# Mutating a minibinder against a Planctomycetota phosphoesterase

The target is a phosphoesterase from a Planctomycetota bacterium, possibly a single domain of the full protein. Its partner is a 70-residue minibinder.

Target sequence: MEFVWVVPRSALFPEATPNGFLALEADQLESKLLGPARDEGFFIERRYAETHPEFKQPIPYVAICQEDKVLCLTRLSTQGEKRLHGKKSIGVGGHINPCDQSDGDIFANACHRELHEELILPSDAVLLLTPVGIINDDTSAVGAVHLGLVYRLDASQLNVSIRETDAMAGEFQTLTDLRSLASSPESSFETWSSFLLTSGVLELQTS

Starting binder: KSPFEAKVTNGIAEFTLKSDKKKKRLVFPKDEDDEDSELSEEDKADLEKALKNVFGDEFDGIDLDEVLSQ

Backbone model:
Amino acid sequence: MEFVWVVPRSALFPEATPNGFLALEADQLESKLLGPARDEGFFIERRYAETHPEFKQPIPYVAICQEDKVLCLTRLSTQGEKRLHGKKSIGVGGHINPCDQSDGDIFANACHRELHEELILPSDAVLLLTPVGIINDDTSAVGAVHLGLVYRLDASQLNVSIRETDAMAGEFQTLTDLRSLASSPESSFETWSSFLLTSGVLELQTS
Amino acid sequence: KSPFEAKVTNGIAEFTLKSDKKKKRLVFPKDEDDEDSELSEEDKADLEKALKNVFGDEFDGIDLDEVLSQ
């Protein structure tokens, strides 16, 4: 039995519901979404949440950036000696869990937990997370029950490696190459990564 | 007498503190009428772990079966 954090759809989108990637600055994200989400959010059994789109499951979605490169992840299938390449992603994250309800901010706790679960990072590193916006996709059943909370991590001064290398491959690639791949008819990117890459938001950074 | 309330309605259980000032809650499917639908030991352990994480020390010493039977 697994529990996930959800927020009523009406608390997140009292008026018009966006679709795709929506850029939001930290203050707008906080006041329009994260604040209301903290007020109305609760834990529900995961399988129930997956069939009830009146609830949204907020999902931290962290892009790992080193200058003009972003960590591109590929899920691997382990079948004997043969490895199969699955969909590509540029976002690290997952569901907010009951353990994230500890001291501090539930969203920050979830981001840090997910980053350390997927990646090997220095334990004493300060993780510089910058809010970028949200992803909403009501055009699919899976998308309709989720909400992407998009952050970038400045990893220019961090050693980053994949924790479970038999389950996941990772490579830093330029945003130019990733955008080209995401725009290709042969694209293997998951939908949220495609939204984020084609938005150009990660390419607007300055040194 | 527990500080918690568990309401089961239409196959859904909602676990809350009776103190109403700031409602934390945890929700899961449960058959309200079928004694044969008892939670497995694994499901009970998962539920207790989740409740401890959500409610913290307020859940210490609580008998889950007793609360669910009310």

The site includes a target strand running from Phe42 to Glu45, with Tyr48 just beyond it, along with Met1, Phe3, Pro98 and Cys99. In the starting design, the binder's third strand pairs with that target strand through backbone hydrogen bonds, while its first helix lies across the target's Met1, Phe3, Phe43 and Pro98.

All structures and changes in binding described here are predicted, and none is measured. Each mutant is made from the running best and compared with it.

## V27L

What happens when Val27, in the binder's third strand, becomes leucine?

Prediction: Affinity is expected to stay about the same. Like valine, leucine touches the target's Phe42 and Ile44 and forms backbone hydrogen bonds with Phe43 and Glu45. The extra carbon seems to be tolerated without adding anything, and the starting design remains the running best.

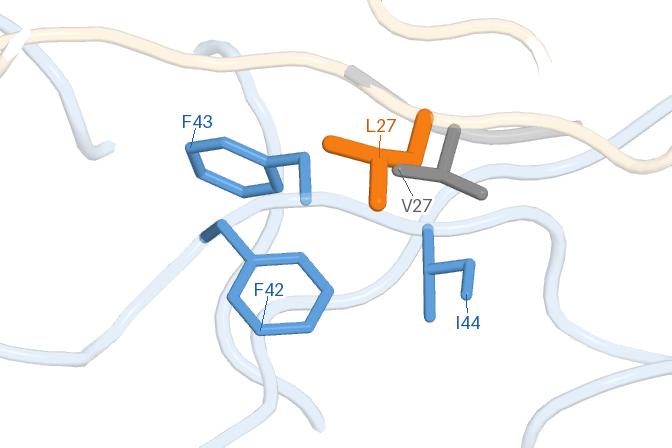
V27L with the old side chain in gray, the new one in orange, and target residues Phe42, Phe43 and Ile44 in blue. Each close-up shows one of several predicted models, with close polar atoms joined by dashes; some don't hold up in repeat predictions, and the text doesn't count them.

## L47D

How does aspartate fare in place of Leu47, in the binder's first helix?

Prediction: L47D is strongly disfavored by the calculation. Leucine rests against the target's Phe3, whereas the mutant cannot be placed on the target with confidence. A short, charged side chain is probably a poor partner for an aromatic ring, which offers little in return for lost water. Leu47 stays.

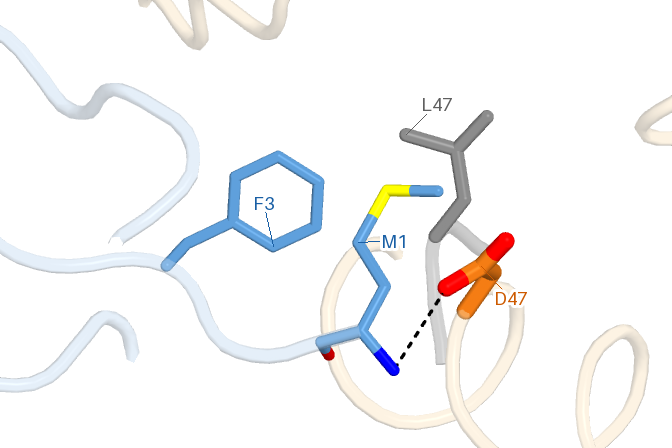
L47D beside the target's Met1 and Phe3.

## R25F

What does phenylalanine do in place of Arg25, on the binder's pairing strand?

Prediction: This mutant is less likely to bind, by the model. Arginine lies against the target's Phe42 and shares a backbone hydrogen bond with Phe43. Phenylalanine gives up both interactions and instead touches Phe3 and Phe43.

The binder shifts: its Lys22 forms a salt bridge with target Asp39 and its Lys24 reaches Phe42, but its Leu26 leaves Phe3 and Phe43 and its Ile12 leaves Tyr48. The new contacts apparently do not repay the disturbed strand, so arginine is kept.

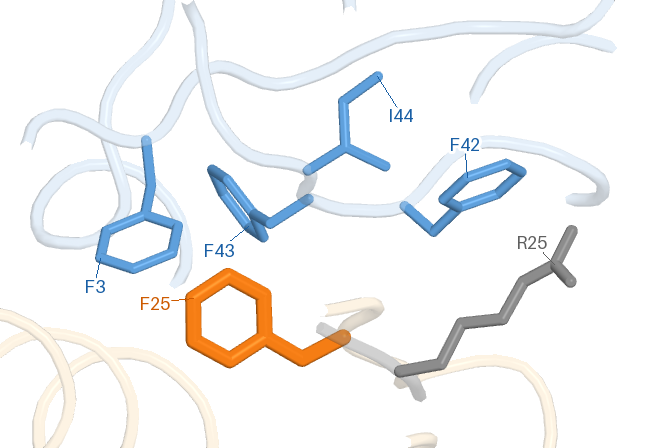
R25F with the target's Phe3, Phe42, Phe43 and Ile44.

## A50R

What if Ala50, in the binder's first helix, becomes arginine?

Prediction: A50R is expected to reduce affinity sharply. Alanine's methyl group sits against the target's Phe3 and Pro98, and with arginine there the model finds no reliable arrangement. Size, charge or both could be at fault on this nonpolar surface. The mutation is dropped.

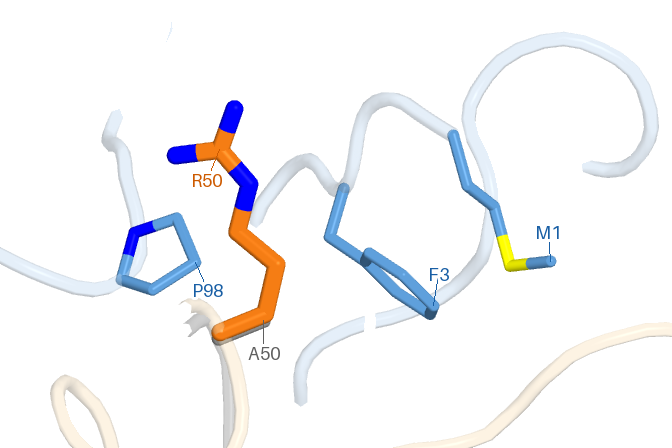
A50R near the target's Met1, Phe3 and Pro98.

## A50M

How does methionine compare with alanine at the same binder position?

Prediction: The calculation heavily disfavors A50M. Alanine's fit against the target's Phe3 and Pro98 again gives way to an uncertain placement. Methionine is uncharged and hydrophobic, which suggests that bulk alone is enough to cause trouble. The running best is unchanged.

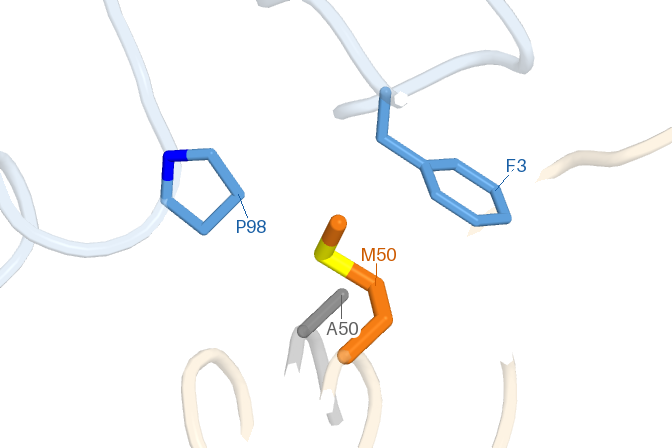
A50M with the target's Phe3 and Pro98.

## P29L

What follows from replacing Pro29, in the binder's third strand, with leucine?

Prediction: P29L is expected to enhance affinity. Proline touches the target's Glu45 and Tyr48. Leucine keeps the Tyr48 contact, reaches Arg47 and makes a hydrogen bond from its backbone to Glu45, although binder Val54 loses touch with target Pro98.

Proline has no backbone NH to donate, so restoring that group plausibly helps, as may leucine's longer reach. This mutant becomes the running best.

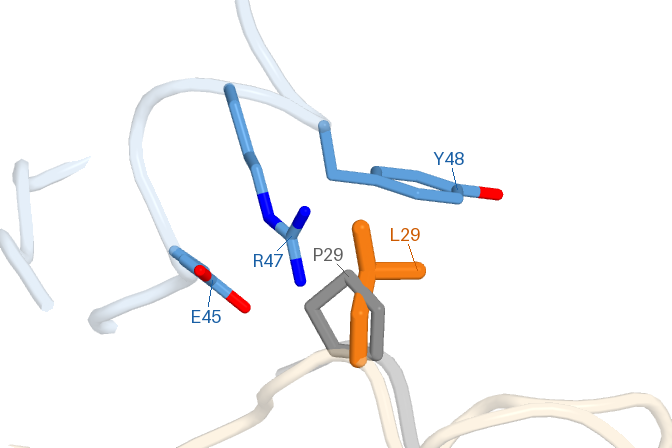
P29L alongside the target's Glu45, Arg47 and Tyr48.

## E66A

What is the effect of trimming Glu66, in the binder's second helix, to alanine?

Prediction: E66A is favored by the calculation. Neither residue makes a lasting contact with the target, but the interface changes elsewhere. The binder's Lys24, Phe28 and Val54 gain contacts with the target's Gln101, Glu45 and Pro98, respectively. Meanwhile, binder Ile12 leaves target Tyr48, Phe28 leaves Phe3, and Val27 loses its backbone bond to Glu45.

These exchanges do not clearly explain the gain. E66A joins P29L in the running best.

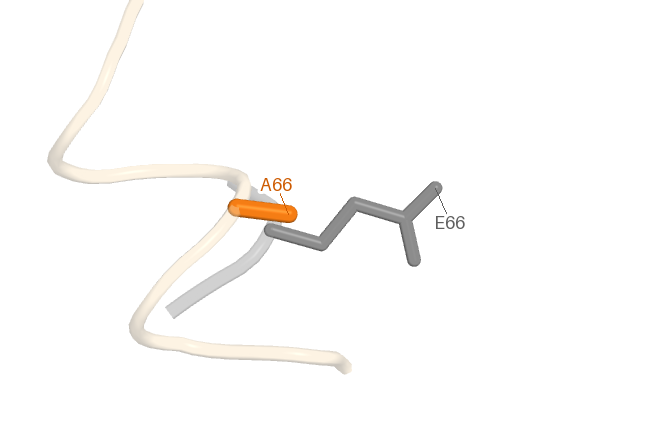
E66A, with no target residue close enough to be drawn.

## A50Y

How does an aromatic tyrosine fare in place of the binder's Ala50?

Prediction: By the model, this mutant is far less likely to bind. Where alanine nestles against the target's Phe3 and Pro98, tyrosine yields no trustworthy complex. Aromatic rings often pair well with phenylalanine and proline, but there appears to be too little room here. Alanine stays.

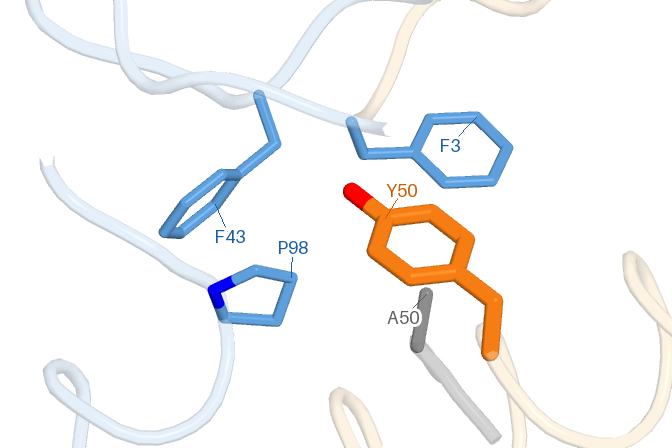
A50Y among the target's Phe3, Phe43 and Pro98.

## A50W

And what of tryptophan at binder position 50?

Prediction: A50W is expected to reduce affinity greatly. Tryptophan retains alanine's contacts with the target's Phe3 and Pro98 and adds Glu2 and Phe43. The contacts lost with E66A return, while binder Phe28 leaves target Glu45 and binder Asn53 leaves target Cys99.

Touching more of the target does not guarantee a better fit. Every larger residue tried here fares badly, which suggests that the helix needs a small side chain to sit close. A50W is set aside.

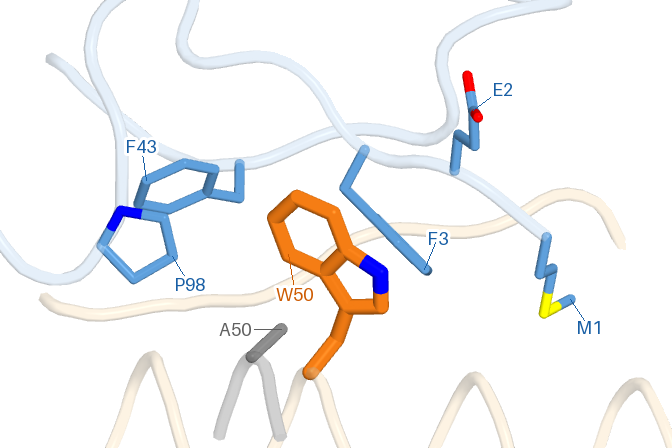
A50W with the target's Met1, Glu2, Phe3, Phe43 and Pro98.

## N53I

What happens when Asn53, a turn further along the binder's helix, becomes isoleucine?

Prediction: The calculation strongly disfavors N53I. Asparagine touches the target's Pro98 and Cys99, but isoleucine reaches only Pro98. The contacts lost with E66A reappear, yet binder Arg25 loses its backbone bond to target Phe43, and the binder's Lys24 and Phe28 part from Gln101 and Glu45.

Isoleucine branches right next to the backbone, a shape that may sit awkwardly at this point on the helix. Asn53 is retained.

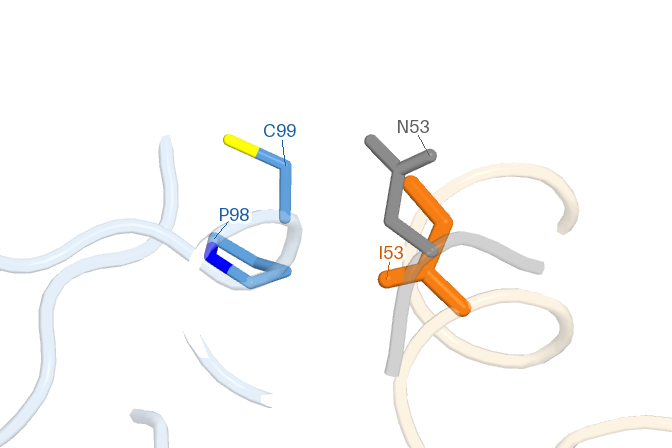
N53I beside the target's Pro98 and Cys99.

## K44R

What does arginine do in place of Lys44, in the binder's first helix?

Prediction: The mutant is about as likely to bind as the running best, by the model. Neither side chain steadily engages the target and both carry a positive charge, which is consistent with a neutral result. K44R is not carried forward.

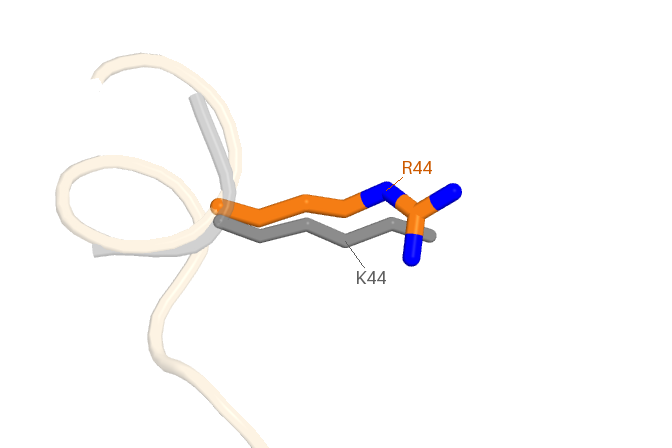
K44R, with no target residue near enough to show.

## K24R

How does the same exchange play out at Lys24, in the binder's third strand?

Prediction: K24R is expected to reduce affinity. Lysine touches the target's Gln101, whereas arginine finds no steady partner, although the contacts lost with E66A come back. Arginine's broad, flat tip may suit this spot less well despite the matching charge. Lysine stays.

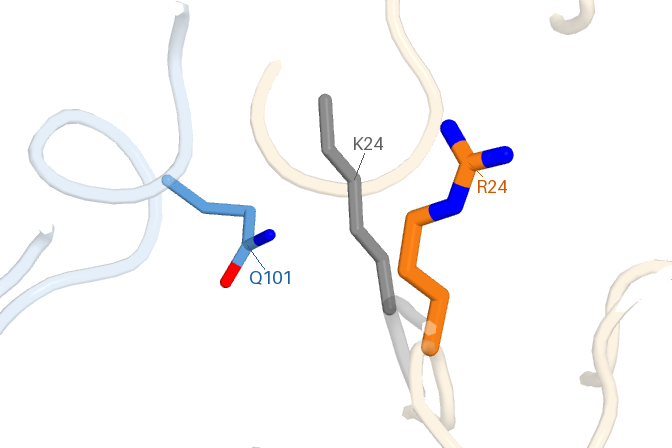
K24R with the target's Gln101.

## K21G

What if Lys21, in a binder loop, becomes glycine?

Prediction: The calculation favors K21G. Neither residue has a persistent contact with the target, so contacts do not explain the result. Glycine can adopt backbone angles that are difficult for other residues and might ease the turn into the third strand, but that is conjecture. K21G joins P29L and E66A in the running best.

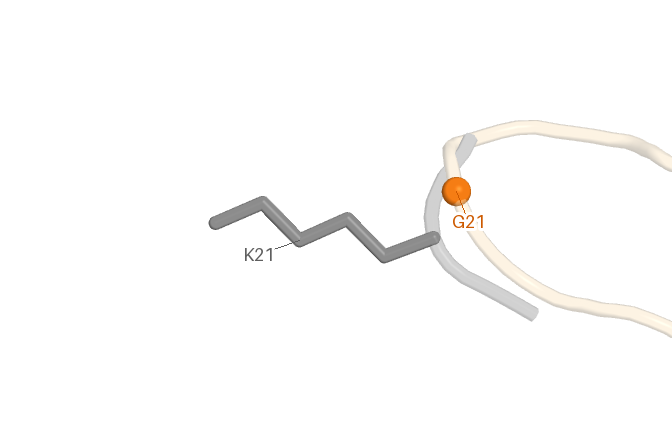
K21G, with no target residue within drawing range.

## L26H

How does histidine compare with Leu26 on the binder's pairing strand?

Prediction: L26H makes binding much less likely, by the model. Histidine touches the same target residues as leucine, Phe3 and Phe43, while binder Phe28 loses contact with target Glu45. The likely cost is chemical: histidine brings polar nitrogens into a hydrophobic patch with little to satisfy them. Leu26 is kept.

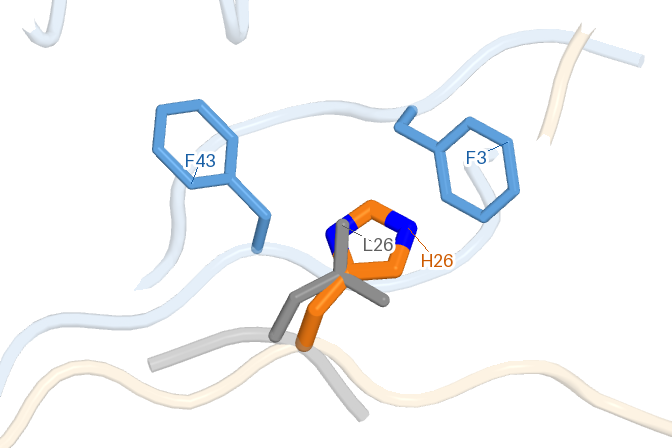
L26H next to the target's Phe3 and Phe43.

## N53L

What does leucine do in place of the binder's Asn53?

Prediction: N53L is expected to leave affinity essentially unchanged. Leucine preserves the contacts with the target's Pro98 and Cys99, though binder Leu29 loses its backbone hydrogen bond to target Glu45. Since leucine and isoleucine are similarly hydrophobic, their different outcomes suggest that shape matters more than polarity here. The running best keeps asparagine.

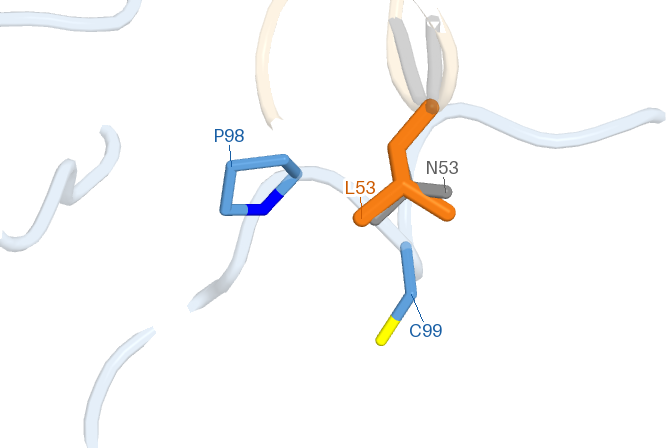
N53L with the target's Pro98 and Cys99.

## R25Y

What happens with tyrosine in place of the binder's Arg25?

Prediction: R25Y is heavily disfavored by the calculation. Arginine's contact with target Phe42 and its backbone bond to Phe43 disappear, and tyrosine only grazes Phe43. Binder Lys24 also leaves target Gln101, while binder Ile12 regains Tyr48. As with phenylalanine, an aromatic ring here seems to unsettle the strand pairing, and the mutation is dropped.

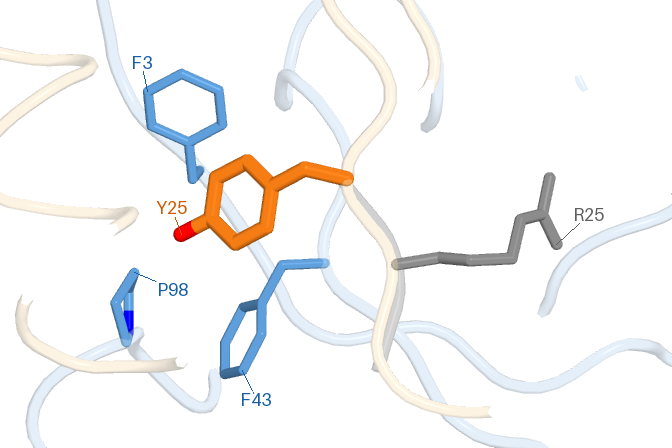
R25Y, with the old binder laid onto the new pose, near the target's Phe3, Phe43 and Pro98.

## K21G+P29L+E66A

The best design overall carries K21G+P29L+E66A. By the model, it is far more likely to bind than the starting design, and its interface is predicted with confidence.

Final binder: KSPFEAKVTNGIAEFTLKSDGKKKRLVFLKDEDDEDSELSEEDKADLEKALKNVFGDEFDGIDLDAVLSQ

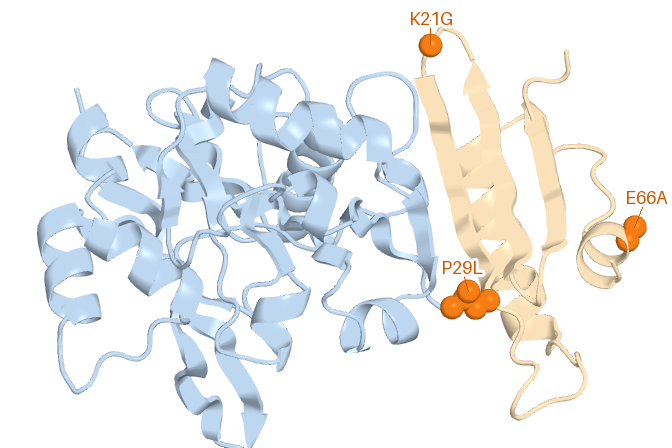
The final complex, with the target in pale blue, the binder in pale orange and the side chains that differ from the start as orange spheres.

## What this target wants from a binder

The predictions favor a binder strand whose backbone bonds to the target's Phe43 through positions 25 and 27, and to Glu45 through position 29. Along that strand, they prefer lysine at 24 beside target Gln101, arginine at 25 against Phe42, and leucine at 26 against Phe3 and Phe43. Valine or leucine serves at 27, over the target's Phe42 and Ile44, and leucine is favored over proline at 29, next to Tyr48.

On the binder's helix, the calculation favors hydrophobic Leu47 against target Phe3 and a small Ala50 against Phe3 and Pro98. Position 53 accepts asparagine or leucine beside Pro98 and Cys99. Away from the interface, Gly21 and Ala66 are favored for reasons the contacts leave open.

The changes to avoid, by these predictions, are aromatic rings at binder position 25, bulk at 50, isoleucine at 53, arginine at 24, and polar or charged replacements for the leucines at 26 and 47.